Student: A tyrosine, with its broad ring and polar tip, sits on a helix of ubiquitin-fold modifier-conjugating enzyme 1 from Dictyostelium discoideum. What does the surface around it need from a 67-residue minibinder?

Target: MDNHTKQTVQQIPLLTVKAGPRDGDKWIDRLKEEYQALIKYVEINKKADNDWFNIESNPLGTRWQGKCWYIYNFKKYEFDLEFDMPVTYPETAPEIAIPELDGKTEKMYRGGKICLTIHFKPLWSRNVPHFGIAHALALGLAPWLAAEVPHLVDNGIIKHKEDK

Starting binder: GLTERQKAQIEAFIYIFGITDPEKIKKLDEFFEKLVEKHPEIFDTLAINDLAKFISESPDLREILLQ

The predicted pose of the binder on its target:
């Protein structure tokens, strides 16, 4: 993980409430923390001119979807993403999917769920309940895009809208 | 006027952020009604990037959501 990523992640607020989707009022307390951490992460990214995702949830906060972007060779690649909050959250991190890439890379499981490095799950587990959705994006999805999008583009597996 | 989806999302925010002060609820309702009139295409959902933008433009909204 490069120094810029480490510095950015350190600025994301740590969460405190250990609650998942079935924990009633405690889940609502956790969602407030998730929204606040995500808003702060976006503010950091806008100041760094790196506004690379936008996500939304259903009213109960249990299903999330949105878009993310990665710039490679002066072109901006856009992907739809989605994830459900696991029943065992925050013990288990959400599994982020990019369905449009399903079957196009070996760095994915079924349904377009991104396959993160062997280091991610232990890092997540050590930091329960302090890591949230913003941390899954910053430590999981962002490095995954940086590793995979160049390969997908260079091998002609995906094309930018202007090249189609 | 607000759609039923927009009303549900505002109610979810009031509930999630634990907003019980009637004056803050009134300010929030007025803010989102004005927002929908001005930018109906943006307020389809309460996406995080859009909330961050709106917070930068409204000290009242920032206080309600981040304080």
């Amino acid at each position: 993980m490069d120094n810029h990523t480490k510095q950015t992640v350190q600025q994301i607020p740590l969460l405190t409430v250990k609650a998942g989707p079935r924990d009633g009022d405690k889940w609502i307390d956790r969602l407030k923390e998730e929204y606040q951490a995500l808003i702060k992460y976006v503010e950091i990214n806008k100041k760094a001119d790196n506004d690379w995702f936008n996500i939304e949830s259903n009213p109960l906060g249990t299903r999330w979807q949105g878009k993310c972007w990665y710039i490679y060779n002066f072109k901006k690649y856009e992907f739809d993403l989605e994830f459900d909050m696991p029943v065992t959250y925050p013990e288990t991190a959400p599994e982020i999917a990019i369905p449009e890439l399903d079957g196009k890379t070996e760095k994915m499981y079924r349904g377009g769920k991104i396959c993160l490095t062997i280091h991610f799950k232990p890092l997540w587990s050590r930091n329960v309940p302090h890591f949230g959705i913003a941390h899954a994006l910053a430590l999981g999805l962002a490095p995954w895009l940086a590793a995979e999008v160049p390969h997908l583009v260079d091998n002609g597996i995906i094309k930018h809208k202007e090249d189609k | 006027g607000l759609t039923e989806r927009q009303k549900a999302q505002i109610e979810a925010f009031i509930y999630i952020f634990g907003i019980t002060d009637p004056e803050k609820i009134k300010k929030l309702d007025e803010f989102f009604e004005k927002l929908v009139e001005k930018h109906p295409e943006i307020f389809d959902t309460l996406a995080i990037n859009d909330l961050a933008k709106f917070i930068s433009e409204s000290p009242d909204l920032r206080e309600i959501l981040l304080q």

Tutor: Every structure and outcome here is computed, and none is measured in an assay. Each variant is compared with the baseline, the best design so far. The starting binder has no reliable placement on the target, so its contacts are unknown.

Student: What about Y15F in binder helix 1, with D50Q in helix 3?

Tutor: The rank is about the same, so the baseline stays. Phe15 rests against target Ile28, and Gln50 hydrogen-bonds to target Asn54. Both pairings are chemically sensible, yet they bring no clear gain.

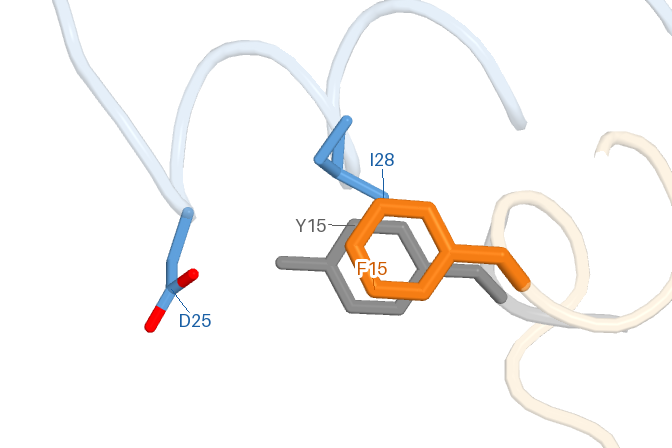
Y15F near target Asp25 and Ile28, with the old side chain gray, the new one orange and target residues blue. Here and below, any dashes link polar atoms that lie close in one sampled model; some don't hold up in repeat predictions, and the text doesn't count them.

Student: And I16Q in helix 1, with L46K and A47Y in the loop before helix 3?

Tutor: Predicted affinity decreases. The placement remains uncertain, so contacts cannot explain why.

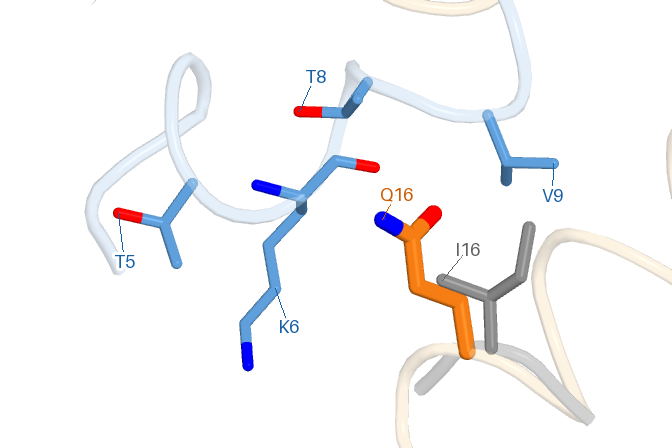
I16Q near target Thr5, Lys6, Thr8 and Val9, with the old binder overlaid on the new pose.

Student: What if I16Q comes with neighbouring F17S and the loop mutation T45H?

Tutor: This variant ranks lower, again without a dependable pose. Making two adjacent hydrophobic residues polar may remove a useful binding surface.

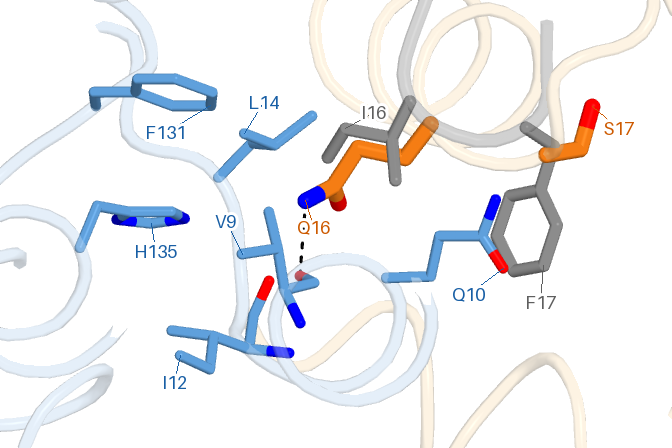
I16Q and F17S near target Val9, Ile12, Leu14 and Phe131, with the old binder overlaid on the new pose.

Student: How about I55Q in binder helix 3 and L66E in helix 4?

Tutor: Predicted affinity is essentially unchanged, and there are still no trustworthy contacts to interpret.

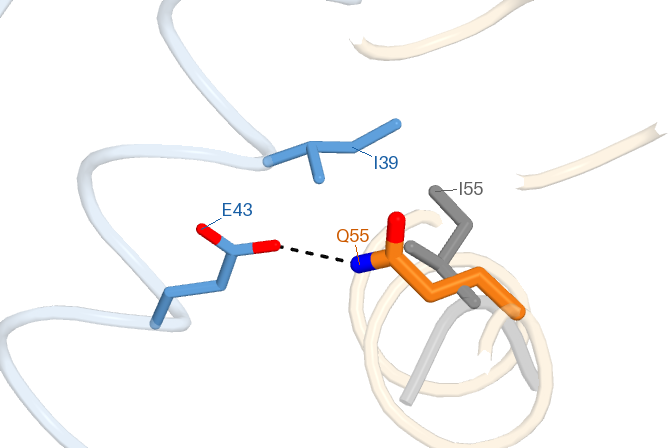
Binder mutation I55Q near target Ile39 and Glu43.

Student: What does I16L do alongside D50H?

Tutor: The design ranks lower and remains unplaced. Leucine preserves hydrophobicity, so shape might matter at position 16, but His50 could equally be responsible.

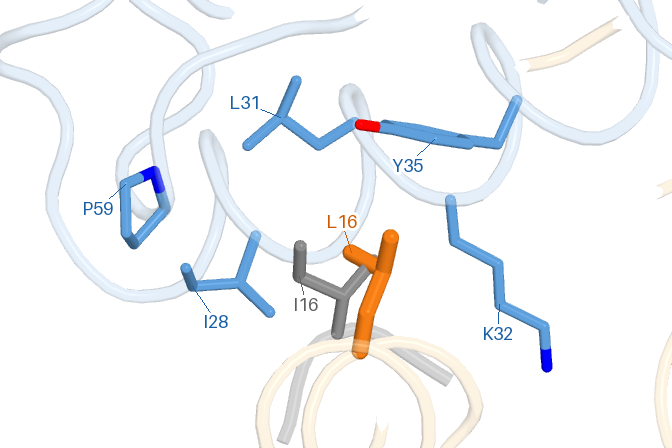
I16L near target Ile28, Leu31, Lys32, Tyr35 and Pro59.

Student: And I55N with L65N, in helices 3 and 4?

Tutor: Predicted affinity probably decreases. No convincing pose emerges to suggest a cause, and the starting design remains the baseline.

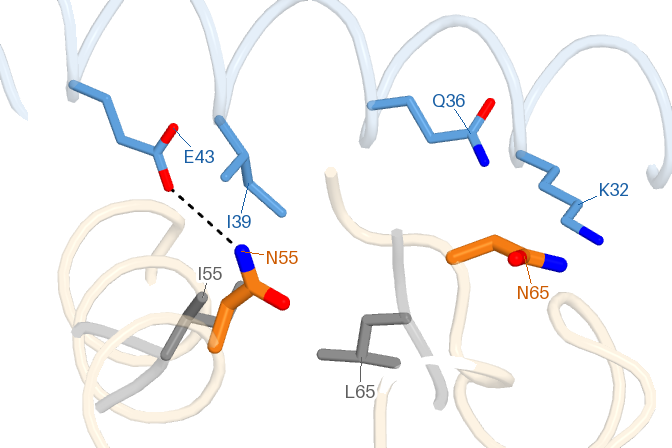
I55N and L65N near target Lys32, Gln36, Ile39 and Glu43.

Student: What about Q9K in helix 1 and I48V in helix 3?

Tutor: The modelled interface improves, making this the baseline. Lys9 forms a salt bridge with target Glu56. Val48 nestles among target Tyr35, Leu38, Ile39 and Ile55, and its backbone hydrogen-bonds to that of Ile55, a strand residue. Charge pairing and hydrophobic fit plausibly settle the binder, though neither mutation is tested alone.

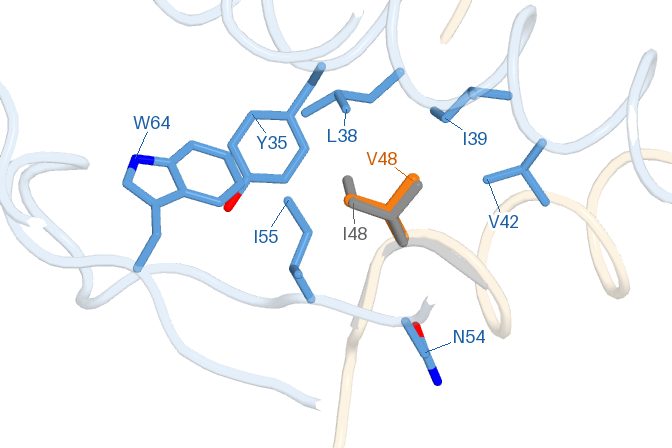
I48V among target Tyr35, Leu38, Ile39, Ile55 and Trp64.

Student: Binder Ala47 now grazes target Asn54, Ile55 and Glu56, while Leu66 lies against target Gln36. What happens with A47S and L66F?

Tutor: Predicted affinity decreases sharply, and the placement becomes unreliable. The bulkier ring may fit poorly at position 66, but its effect cannot be separated from the serine's.

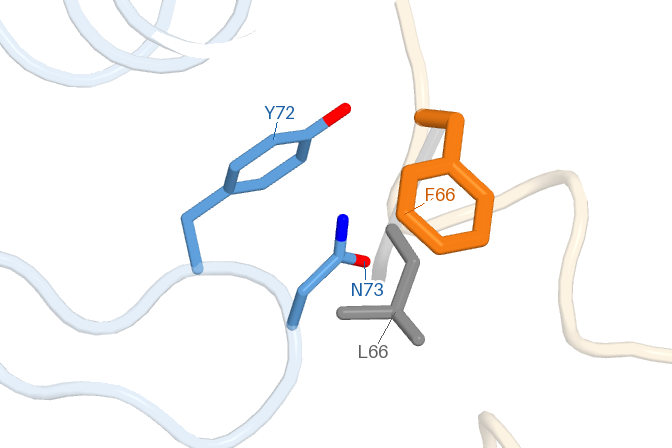
L66F near target Tyr72 and Asn73, with the old binder overlaid on the new pose.

Student: What of A8E and I55V? Ala8, in helix 1, has no persistent target contact, and binder Ile55 leans on target Ile39.

Tutor: That pair ranks higher and is carried forward. Glu8 has no steady partner, and Val55 only brushes target Ile39 and Glu43, but binder Leu51 now meets Ile39. The smaller valine may let helix 3 settle differently, although Glu8 could also contribute.

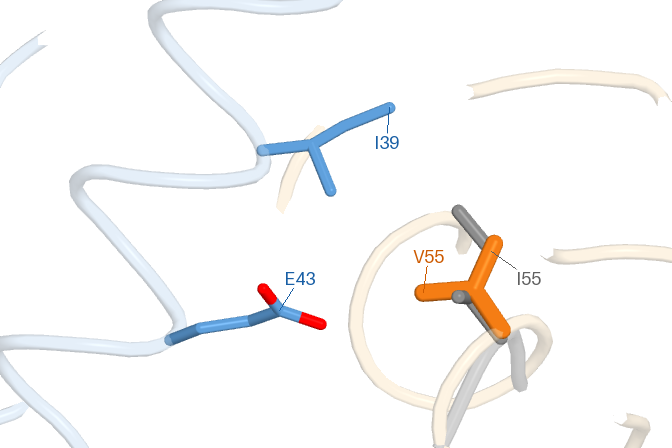
Binder mutation I55V near target Ile39 and Glu43.

Student: In helix 1, Phe13 has no lasting target contact, while loop residue Ala47 now rests on target Glu56. How do F13W and A47T fare?

Tutor: Predicted affinity increases greatly, and both join the baseline. Trp13 lies against target Tyr35 and hydrogen-bonds to it. Thr47 hydrogen-bonds to target Asn54 and touches both Asn54 and Glu56. Each new side chain adds bulk plus a hydrogen-bonding group, which likely suits these partly polar partners.

Elsewhere, binder Arg5 gains a salt bridge with target Glu56, Glu8 meets target Pro59, and Lys9 hydrogen-bonds to the backbone of target Ser57. Binder Val48 loses contact with target Ile39, and Asn49 loses a hydrogen bond to target Lys46. The gain may reflect this whole adjustment.

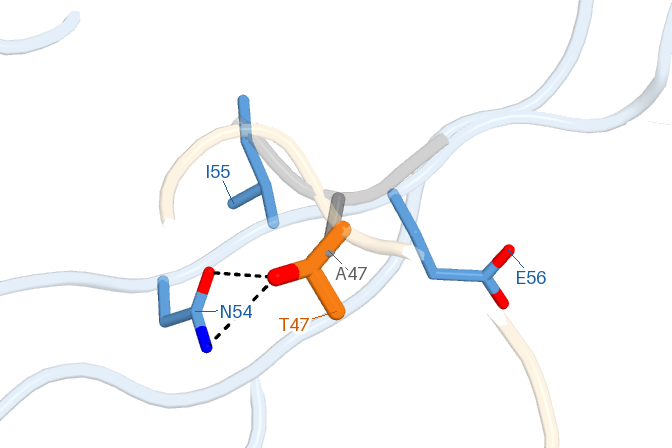
A47T beside target Asn54, Ile55 and Glu56.

Student: Consider W13F, N49L and A52W. Trp13 engages target Tyr35, and in helix 3, Asn49 and Ala52 both touch target Val42. Asn49 also hydrogen-bonds to target Asp51, the Phe53 backbone and, through its own backbone, Asn54.

Tutor: The modelled interface deteriorates severely, leaving no credible pose. Phenylalanine and leucine cannot make the old side-chain hydrogen bonds, and tryptophan may crowd target Val42. Any of these could contribute.

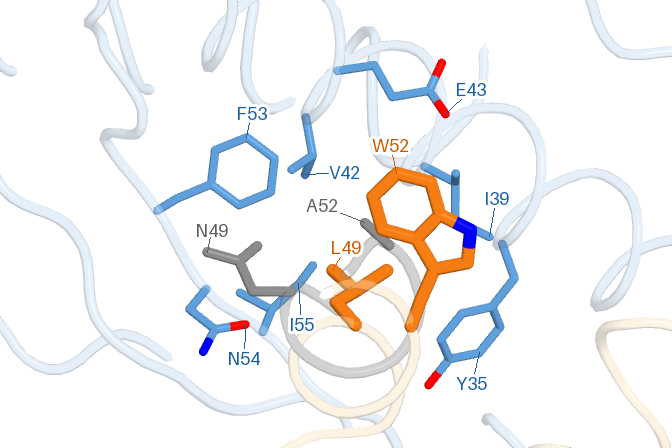
N49L and A52W near target Tyr35, Val42, Phe53 and Asn54.

Student: What about Y15K, F43G and K53Q? Binder Tyr15 rests on target Ile28, while Phe43 in a loop and Lys53 in helix 3 lack steady target contacts.

Tutor: The variant ranks slightly higher and becomes the baseline. Lys15 only skims Ile28, and the other two still have no regular partner, so the contacts do not explain the gain.

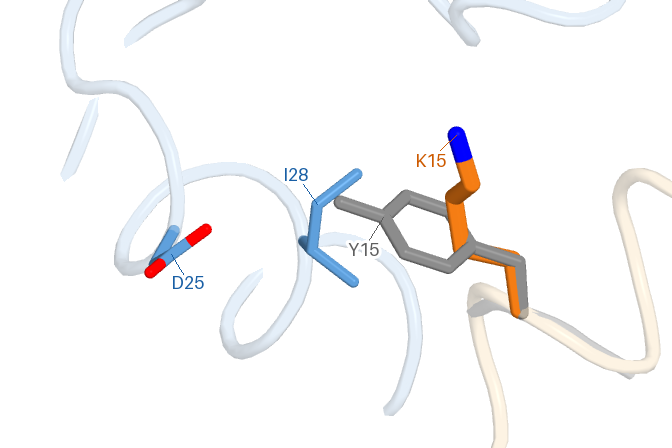
Y15K near target Asp25 and Ile28.

Student: And I10V, T47S and V48I? Ile10, in helix 1, has no stable target contact. Thr47 meets target Asn54 and Glu56, and Val48 sits against target Tyr35, Leu38 and Ile55.

Tutor: Predicted affinity holds about level, so these are not kept. Ser47 retains the hydrogen bond to Asn54 but loses threonine's packing. Ile48 keeps valine's contacts and also reaches target Trp64. Binder Arg5 and Thr45 disengage from target Glu56, and Asn49 from target Val42. Gains and losses may cancel.

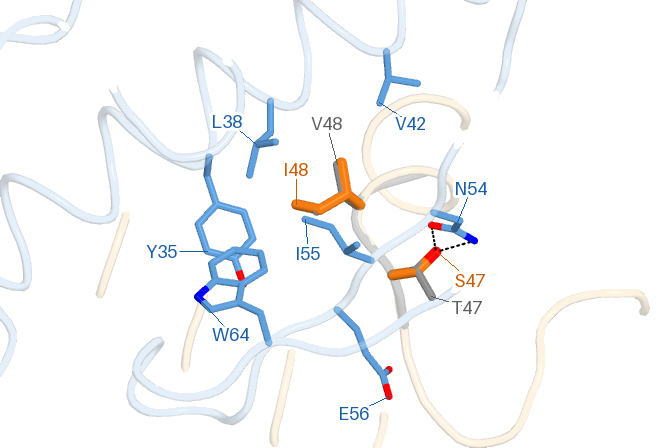
V48I and T47S near target Tyr35, Leu38, Asn54, Glu56 and Trp64.

Student: What if I10V comes with F54A in helix 3 and Q67N at the binder's end? None of the old residues consistently touches the target.

Tutor: There is a slight increase in predicted affinity, and all three are kept. The replacements make no steady target contacts either, leaving the cause unclear.

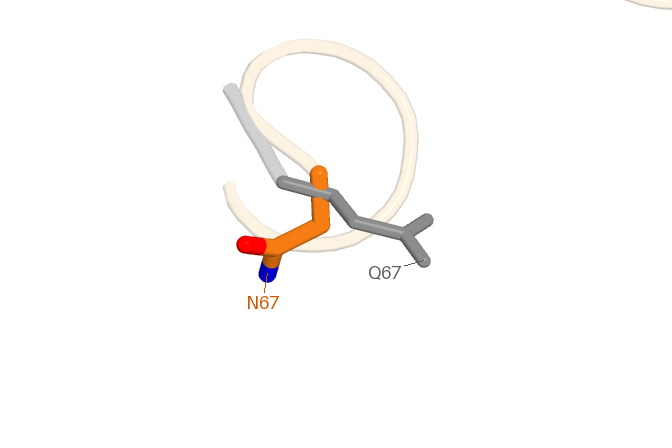
Q67N, with no target residue close enough to be drawn.

Student: Which design is best overall?

Tutor: That latest baseline, which ranks far higher than the start and has a confidently predicted interface. It carries A8E, Q9K, I10V, F13W, Y15K, F43G, A47T, I48V, K53Q, F54A, I55V and Q67N.

Final binder: GLTERQKEKVEAWIKIFGITDPEKIKKLDEFFEKLVEKHPEIGDTLTVNDLAQAVSESPDLREILLN

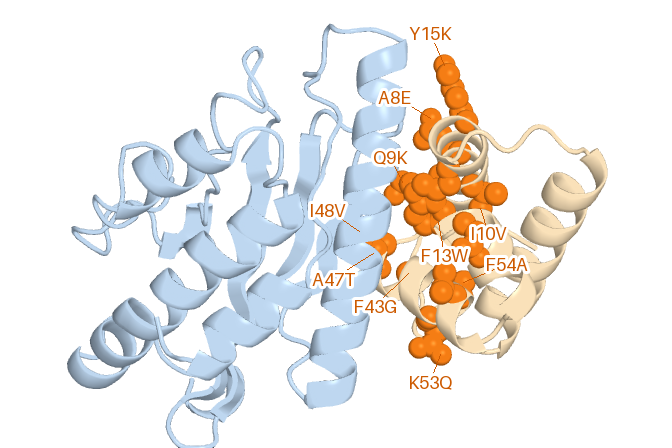
The final complex, with the target pale blue, the binder pale orange and side chains that differ from the start as orange spheres.

Student: So what does this target want from a binder?

Tutor: The predictions favor a hydrophobic cluster around target Tyr35. Binder Trp13 supplies a ring and a hydrogen bond, joined by Ile16, Phe17, Leu51 and a branched residue at 48, where valine or isoleucine fits. Along the same target helix, small Ala52 meets target Val42, and Leu66 covers target Gln36 and Ile39.

Along the target's strand, they favor hydrogen bonding: binder Thr47 to Asn54, binder Asn49 to the Phe53 backbone and nearby Asp51, and binder Val48 to Ile55, backbone to backbone. Positive side chains suit the acidic flanks, with Lys9 pairing with target Glu56 and Arg62 with target Glu43.

Because the mutations come in groups, the cautions are tentative. The predictions favor avoiding polar replacements at binder positions 16 and 17, large rings at 47, 52 and 66, and the loss of hydrogen-bonding side chains at 13 and 49.